# Mutating an antibody Fv against Pasteurella multocida PM0491

The target was the uncharacterized protein PM0491 from Pasteurella multocida: MQLVFSYIEHKSQVIPVCFWKENHQLHPLTGYLNDPMGGLNYFAFLDKVLSMLRDEDIQQGDISSNSWGVEIHGDQVYFCFLFAQEDTSLHFALSRAVLIDILVLWLAFRSQKPVAGYQEVLSFAEA

The starting Fv, with heavy (H:) and light (L:) chains each numbered sequentially: VH: QVQLVQSGAEVKKPGASVKVSCKASGYTFTSYPIHWVRQAPGQGLEWMGYIKPANGETKYNEKFRGKATMTSDTSASTAYMELSSLRSDDTAVYYCARKAKYYYAFKYWGQGTTVTVSS VL: DIVMTQSPSTLSASVGDRVTITCKASQDVNKFVAWYQQKPGKAPKLLISDATRLQSGVPSRFSGSGSGTEFTLTISSLQPDDFATYFCQQDMFYPWTFGQGTKLEIK

Predicted structure:
């Protein structure tokens, strides 16, 4: 599966988006990466999340966004949609180490000057 | 205990090649990349690249593309770095290293392999 | 490539001194900075990860601070064992890059 980071032009602004190359349906991981954090600085949110994920002393932790419930459990991270938590079609699990890799690349992508049409494509095996 | 043990020192003439080994133990070899770091005499550290033993994926610092070739043998839990067309400025200590569990800092290092290139 | 510039290049100090080594990144590297200690003929030893996270077994007199482009390693009360060369490293952007090193010498 391939994850795409892209800068797109939207309403006279160049904004970062994340989506699956082959599937445009709502997905927990891309939903989480795209989710605005209640008016907070998104970089501050990513910094907090990465700090928690990278701390081996944290074996259980809450890294939820506005719409996505995201929980650290040991070496795994579990996702659900907060407004329909019993909808198992929106449950997702990912290796903690793989999520760290994805978030570091997402942070690096967002830290560059926005250029409309610029993309980075990530290929990884799901854990 | 995680341990990285490298092959012994090498003395080579210009134009030769050398293959340095790094044997890993104390963890699942395929779960982490092996990185290579160079230190010329009296100088700082330079990141050369990595190999992922699980699938053979490599990433090279462009400075070393074409000079270094990184491989691994999963059955021996061993990573290799070959340096080709050696020159005197390839004289250095070469380290293998592994990252920590959740961050990219190098927690585990081999003892280093000194490669000396002289005519 | 991101340039990591350490200062000073050489530092003379006495046992018991508070010493500070700085590292400046040529662009924002968030908190993705590590600090290493290296003694002659030995591999580097990781002291600090994530700019501020002290490694297990590293004495509490070592501390790290900073984010973005400026980072500091501090030794609060210098001990004889601390005379070594120190390197910072960024690990956010490939190629990963090290500072040129700071040699800490006995005065």
């Amino acid at each position: 599966m391939q994850l795409v980071f892209s800068y797109i032009e939207h309403k006279s602004q160049v904004i970062p988006v994340c989506f699956w190359k082959e599937n445009h349906q709502l997905h927990p991981l891309t939903g989480y990466l795209n989710d605005p954090m209640g008016g907070l600085n998104y970089f501050a949110f990513l910094d907090k999340v990465l700090s928690m994920l990278r701390d081996e002393d944290i074996q259980q932790g809450d890294i939820s966004s506005n719409s996505w419930g995201v929980e650290i459990h040991g070496d795994q991270v579990y996702f659900c949609f907060l407004f329909a938590q019993e909808d198992t079609s929106l449950h997702f699990a990912l290796s903690r180490a793989v999520l760290i890799d994805i978030l570091v690349l997402w942070l690096a992508f967002r830290s560059q000057k926005p250029v409309a049409g610029y993309q980075e494509v990530l290929s990884f095996a799901e854990a | 205990q995680v341990q990285l043990v490298q092959s012994g020192a090498e003395v080579k003439k210009p134009g030769a090649s050398v293959k340095v080994s790094c044997k890993a133990s104390g963890y699942t070899f395929t779960s982490y990349p092996i990185h290579w770091v160079r230190q010329a005499p009296g100088q700082g550290l330079e990141w050369m690249g990595y190999i992922k033993p699980a699938n053979g994926e490599t990433k090279y610092n462009e400075k070393f593309r074409g000079k270094a070739t990184m491989t691994s043998d999963t059955s021996a839990s061993t990573a290799y770095m070959e340096l080709s067309s050696l020159r005197s400025d390839d004289t250095a200590v070469y380290y293998c290293a592994r990252k920590a569990k959740y961050y990219y800092a190098f927690k585990y290092w081999g003892q280093g392999t000194t490669v000396t290139v002289s005519s | 490539d991101i340039v990591m510039t350490q200062s000073p290049s050489t530092l003379s100090a006495s046992v018991g001194d508070r010493v500070t080594i700085t590292c400046k990144a040529s662009q924002d590297v968030n908190k993705f900075v590590a600090w290493y200690q290296q003694k002659p003929g030995k591999a580097p030893k990781l002291l600090i990860s994530d700019a501020t996270r002290l490694q297990s077994g590293v004495p509490s007199r070592f501390s790290g601070s900073g984010s973005g482009t400026e980072f500091t390693l501090t030794i609060s009360s210098l001990q004889p064992d601390d005379f070594a060369t120190y390197f910072c490293q960024q690990d956010m952007f490939y190629p990963w890059t090290f500072g040129q090193g700071t040699k800490l010498e006995i005065k």

All structures and binding changes here came from a model's predictions for each variant, and none was measured.

## L:R53K/L:M92L

In the starting design, L:Arg53 formed a salt bridge with target Asp55, and L:Met92 rested against target Leu107 and Ala108. With both mutated, computed binding went down sharply. The model could not place the mutant reliably, and the pair alone did not show which mutation was responsible.

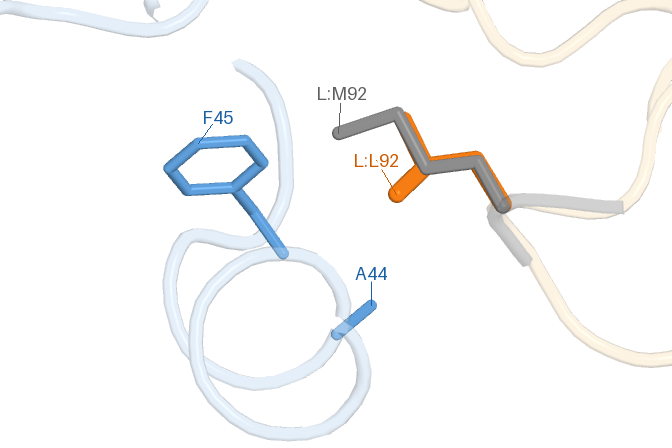
L:M92L near target Ala44 and Phe45, with the old binder overlaid on the new pose (old side chain gray, new orange, target residues blue). Throughout, dashed lines are the polar contacts of just the one model drawn; the text goes by what most predictions agree on, which may be fewer bonds.

## L:R53K

This mutant changed only L:Arg53, the CDR-L2 partner of target Asp55. It was far inferior by the score, so the starting design remained the incumbent. No dependable pose emerged. Lysine kept the charge, which suggested that arginine's reach or hydrogen bonding mattered in this background.

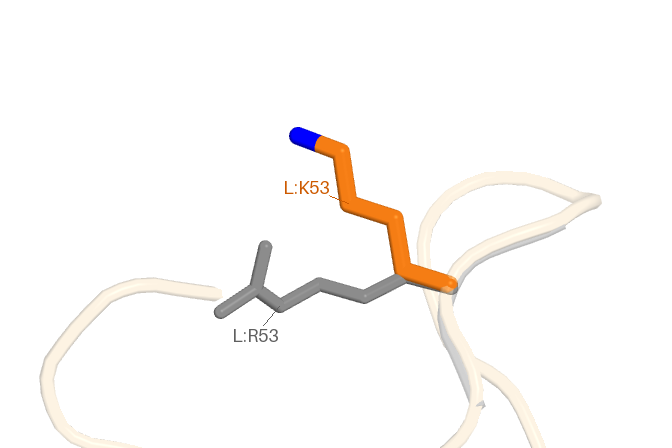
L:R53K, with the old binder overlaid on the new pose and no target residue near enough to draw.

## H:K52R/L:Q55R/L:M92L

Neither H:Lys52 nor L:Gln55 had a consistent target contact, while L:Met92 lay against target Leu107 and Ala108. Predicted affinity increased, and the triple mutant became the incumbent.

H:Arg52 formed a salt bridge with target Asp101, L:Leu92 kept methionine's hydrophobic contacts, and L:Arg55 had no regular partner. The new bridge was a plausible source of the gain, although no mutant tested it separately.

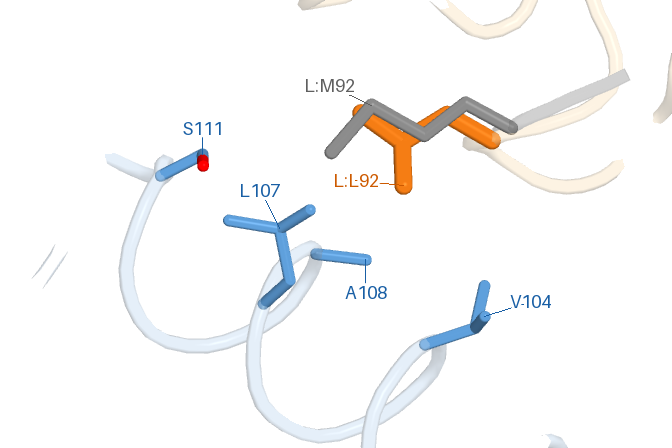
L:M92L beside target Val104, Leu107, Ala108 and Ser111.

## H:Y103S

In CDR-H3, H:Tyr103 leaned on target Arg54 and hydrogen-bonded to its backbone. Serine was predicted to be harmless but offered no gain, and it was not kept. It only grazed Arg54, so the tyrosine's contacts appeared dispensable.

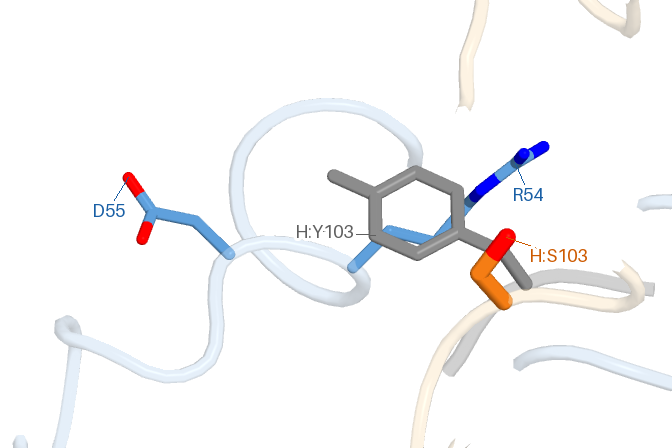
H:Y103S beside target Arg54 and Asp55.

## H:Y102E/H:Y103Q

H:Tyr102 nestled among target Arg54, Glu56, Arg96 and Ile100 and hydrogen-bonded to Asp75, while H:Tyr103 contacted Arg54. The double mutant was expected to be a much weaker binder and was dropped.

Its placement was uncertain. Since H:Tyr103 had already tolerated serine, suspicion fell on H:Y102E, which removed a well-packed ring and put a negative charge where two acidic target residues had been close.

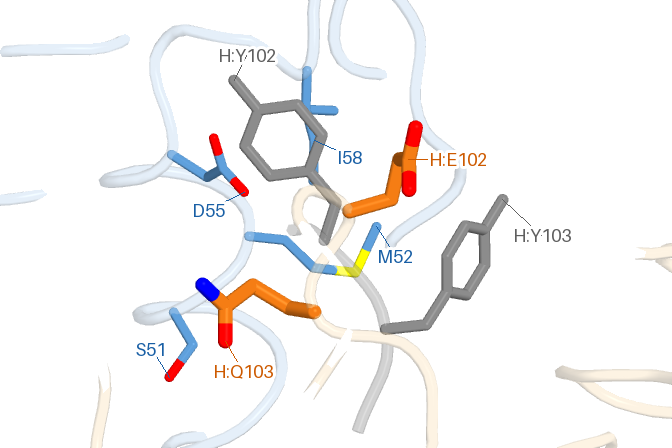
H:Y102E/H:Y103Q near target Ser51, Met52, Asp55 and Ile58, with the old binder overlaid on the new pose.

## L:N30S

L:Asn30 in CDR-L1 hydrogen-bonded to target Asp47 and touched Leu107. Computed binding held level, and the incumbent stayed. Serine scarcely reached Asp47, but H:Tyr102 gained a backbone hydrogen bond with target Arg54 and H:Tyr104 settled against target Asp101, perhaps offsetting the loss.

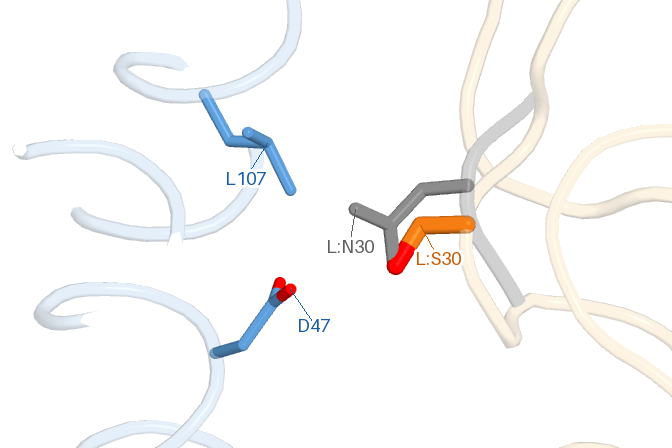
L:N30S beside target Asp47 and Leu107.

## H:K101Y

H:Lys101 made a salt bridge with Asp75 in a target loop. With tyrosine in its place, predicted affinity decreased steeply, and lysine was retained. The model found no convincing pose, possibly because a bulky, neutral ring could not replace the charge pair.

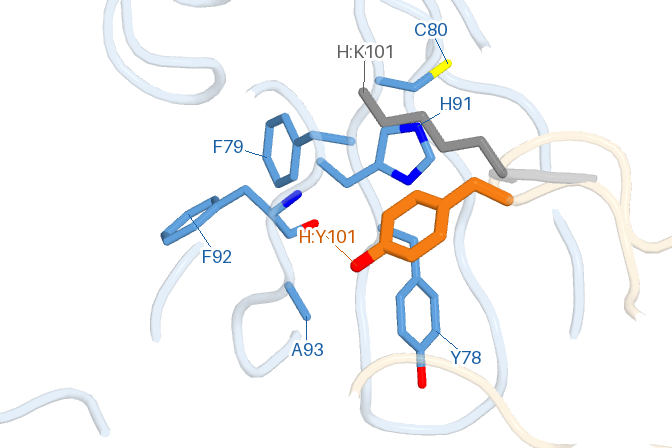
H:K101Y near target Tyr78, Phe79, His91 and Phe92, with the old binder overlaid on the new pose.

## H:P53A/H:Y103V

H:Pro53 in CDR-H2 had no lasting target contact, whereas H:Tyr103 packed against target Arg54 and bonded to its backbone. The mutant was comparable by the score and was not adopted. Valine kept the packing, and L:Arg53 picked up a hydrogen bond to the Arg54 backbone. Again, the ring of H:Tyr103 seemed optional.

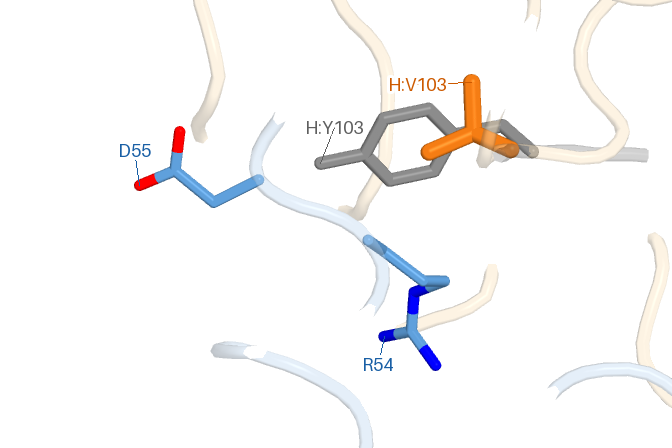
H:Y103V beside target Arg54 and Asp55.

## H:Y104F/L:F93L

Both residues faced one target helix: H:Tyr104 hydrogen-bonded to Asp101 and touched Val104, while L:Phe93 covered Ala108 and Ser111. The pair was predicted to be very harmful and was discarded.

The pose was too uncertain to interpret. Phenylalanine lacked the hydroxyl for the Asp101 bond, and leucine offered less packing surface, so either mutation could have contributed.

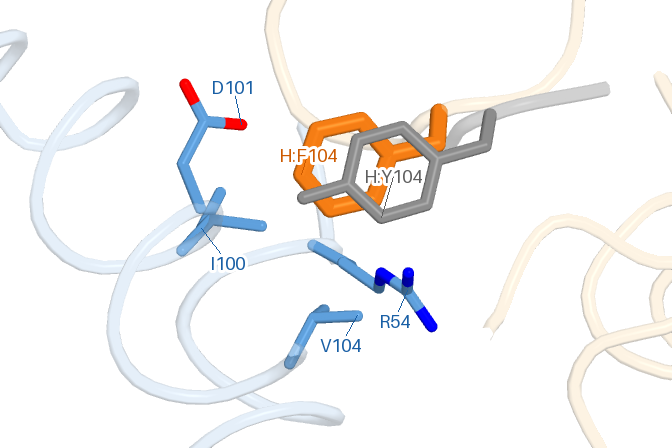
H:Y104F among target Arg54, Ile100, Asp101 and Val104.

## H:K101R/L:D50E

These mutations altered two salt bridges, from H:Lys101 to target Asp75 and from L:Asp50 to target Arg54. Computed binding went far down, leaving the incumbent in place. No reliable complex was predicted. Both mutations preserved charge but lengthened the side chain, suggesting that at least one bridge depended on close geometric fit.

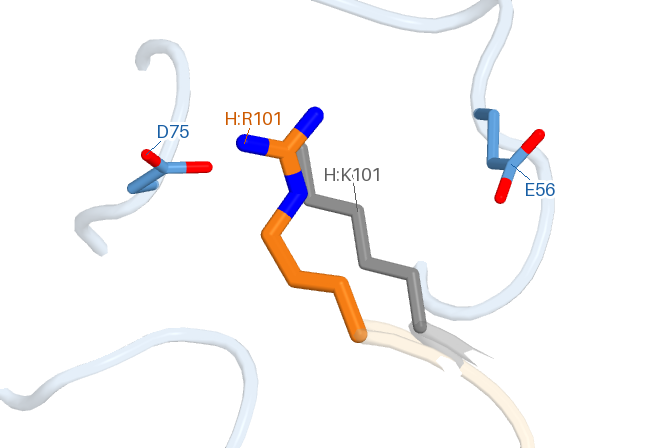
H:K101R beside target Glu56 and Asp75.

## H:Y103S/L:F32L

H:Tyr103 contacted target Arg54, and L:Phe32 spanned target Arg54, Val104 and Leu107. Predicted affinity was about unchanged, and neither mutation was carried forward.

L:Leu32 kept Arg54 and Val104 but lost Leu107, while H:Ser103 hydrogen-bonded to Arg54. A new salt bridge from L:Asp91 to Arg54 and a backbone hydrogen bond between H:Lys101 and target Glu56 may have compensated for the smaller side chains.

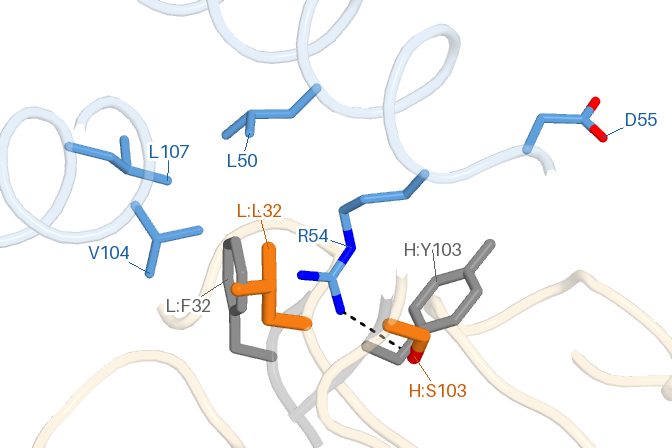
H:Y103S/L:F32L among target Leu50, Arg54, Asp55, Val104 and Leu107.

## H:Y103E/L:F93N

H:Tyr103 lay against target Arg54, and L:Phe93 against target Ala108 and Ser111. This mutant was far inferior by the score and was set aside.

It had no trustworthy pose. Both mutants that replaced L:Phe93 had now fared badly, hinting that its ring mattered. However, the new glutamate might also have been repelled by target Asp55 and Glu56.

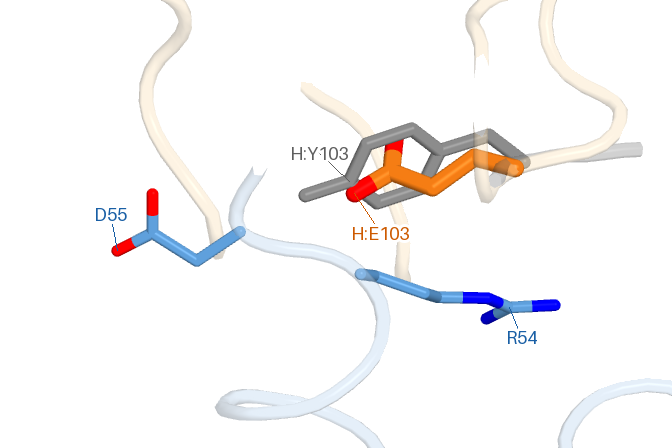
H:Y103E beside target Arg54 and Asp55.

## L:N30S/L:K31F

L:Asn30 contacted target Asp47 and Leu107, while its neighbor L:Lys31 had no stable partner on the target. Computed binding went up, and both mutations entered the incumbent.

L:Phe31 packed against target Asp47, Leu50 and Ser51, and L:Ser30 hydrogen-bonded to Asp47. Elsewhere, L:Arg53 gained a hydrogen bond to Ser51 and L:Asp91 a salt bridge with target Arg54. Because L:N30S alone had been neutral, the gain probably came from the phenylalanine covering more of this helix.

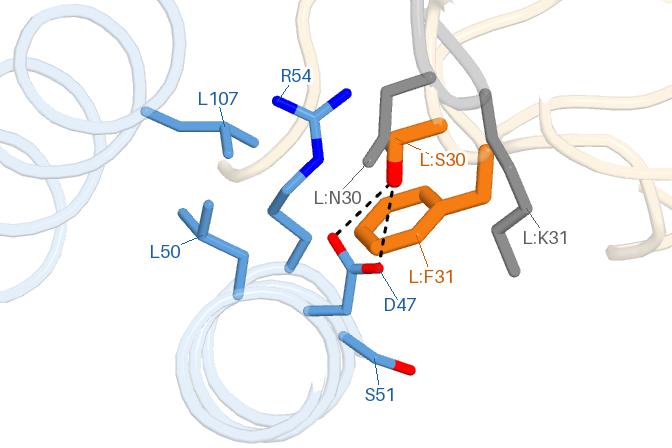
L:N30S/L:K31F among target Asp47, Leu50, Ser51, Arg54 and Leu107.

## H:K99T

H:Lys99, near the base of CDR-H3, made no persistent contact with the target. Threonine was predicted to be slightly helpful and was carried forward. It had no regular target partner either, so the contacts did not explain the small gain.

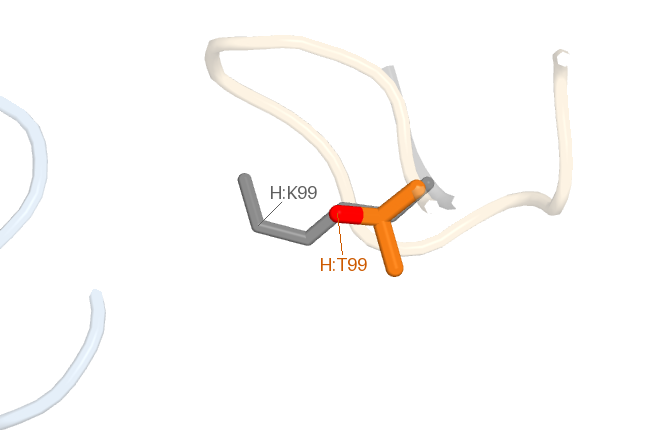
H:K99T, with no target residue near enough to draw.

## L:R53H/L:D91F/L:Y94M

L:Arg53 now engaged target Ser51 and Asp55, L:Asp91 paired with target Arg54, and L:Tyr94 just brushed target Leu105. Predicted affinity decreased greatly, and the incumbent stood. The model could not settle on a pose. Removing two salt bridges at once was a likely cause, though the three mutations could not be separated.

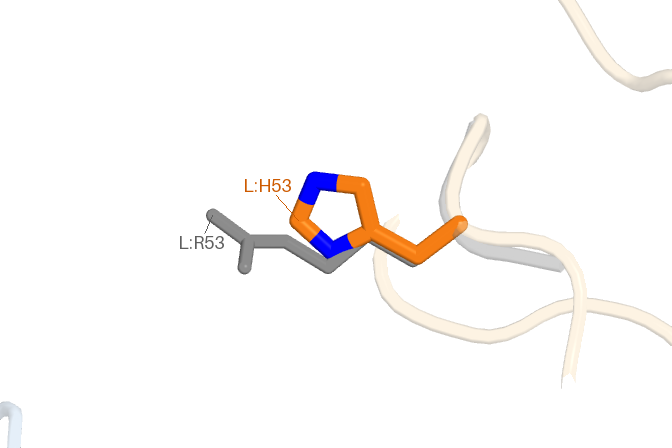
L:R53H, with the old binder overlaid on the new pose and no target residue within drawing range.

## H:Y104H/L:R53K/L:R55K

H:Tyr104 contacted target Asp101 and Val104, L:Arg53 held target Ser51 and Asp55, and L:Arg55 had by now formed a salt bridge with target Glu56. Together the mutations were predicted to be harmless, but they did not displace the incumbent.

H:His104 preserved both the hydrogen bond and the packing. L:Lys53 kept only a bond to the Ser51 backbone, and L:Lys55 lost its bridge. Meanwhile, L:Tyr94 packed against target Leu105 and L:Phe32 lost Val104. L:R53K had been very damaging in the starting design, so contacts added since then, or the accompanying mutations, may have cushioned it.

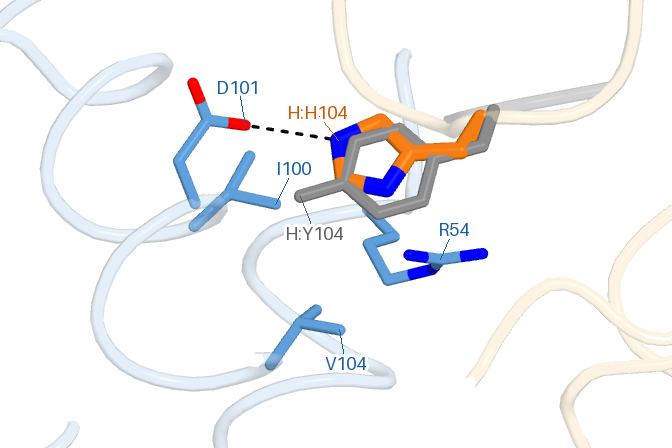
H:Y104H among target Arg54, Ile100, Asp101 and Val104.

## The final design and what the target favored

The best design carried H:K52R/H:K99T/L:N30S/L:K31F/L:Q55R/L:M92L. Its interface was modelled with confidence, and it was expected to be a much stronger binder than the start.

Its sequence was: VH: QVQLVQSGAEVKKPGASVKVSCKASGYTFTSYPIHWVRQAPGQGLEWMGYIRPANGETKYNEKFRGKATMTSDTSASTAYMELSSLRSDDTAVYYCARTAKYYYAFKYWGQGTTVTVSS VL: DIVMTQSPSTLSASVGDRVTITCKASQDVSFFVAWYQQKPGKAPKLLISDATRLRSGVPSRFSGSGSGTEFTLTISSLQPDDFATYFCQQDLFYPWTFGQGTKLEIK

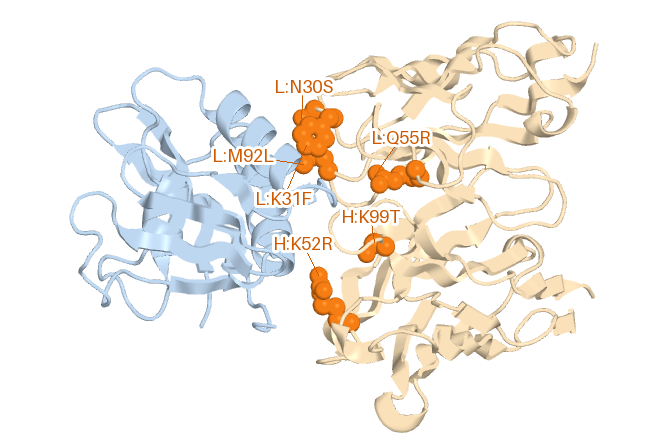
The final complex, with the target pale blue, the binder pale orange and side chains that differ from the start as orange spheres.

The predictions favored a binder that matched the target's charges. L:Asp50 and L:Asp91 paired with target Arg54, while H:Arg52, H:Lys101, L:Arg53 and L:Arg55 met target Asp101, Asp75, Asp55 and Glu56, respectively. Single mutations supported keeping H:Lys101 and L:Arg53, although the need for that arginine depended on the background.

They also favored aromatic and hydrophobic packing: L:Phe31 against target Leu50 and Ser51, H:Tyr102 against Arg96 and Ile100, and L:Phe32, L:Leu92 and L:Phe93 along the target helix from Val104 to Ser111. At H:104, a ring able to hydrogen-bond to target Asp101 appeared suitable, whether tyrosine or histidine. H:103 was more forgiving and accepted serine or valine, and L:32 tolerated leucine in one combination.

The predictions argued against removing the charge of H:Lys101 and against assuming that a charge-preserving swap was safe. More tentatively, because the evidence came from combined mutations, they disfavored acidic residues at H:102 and H:103, replacing L:Phe93, and disturbing the aspartates that held target Arg54.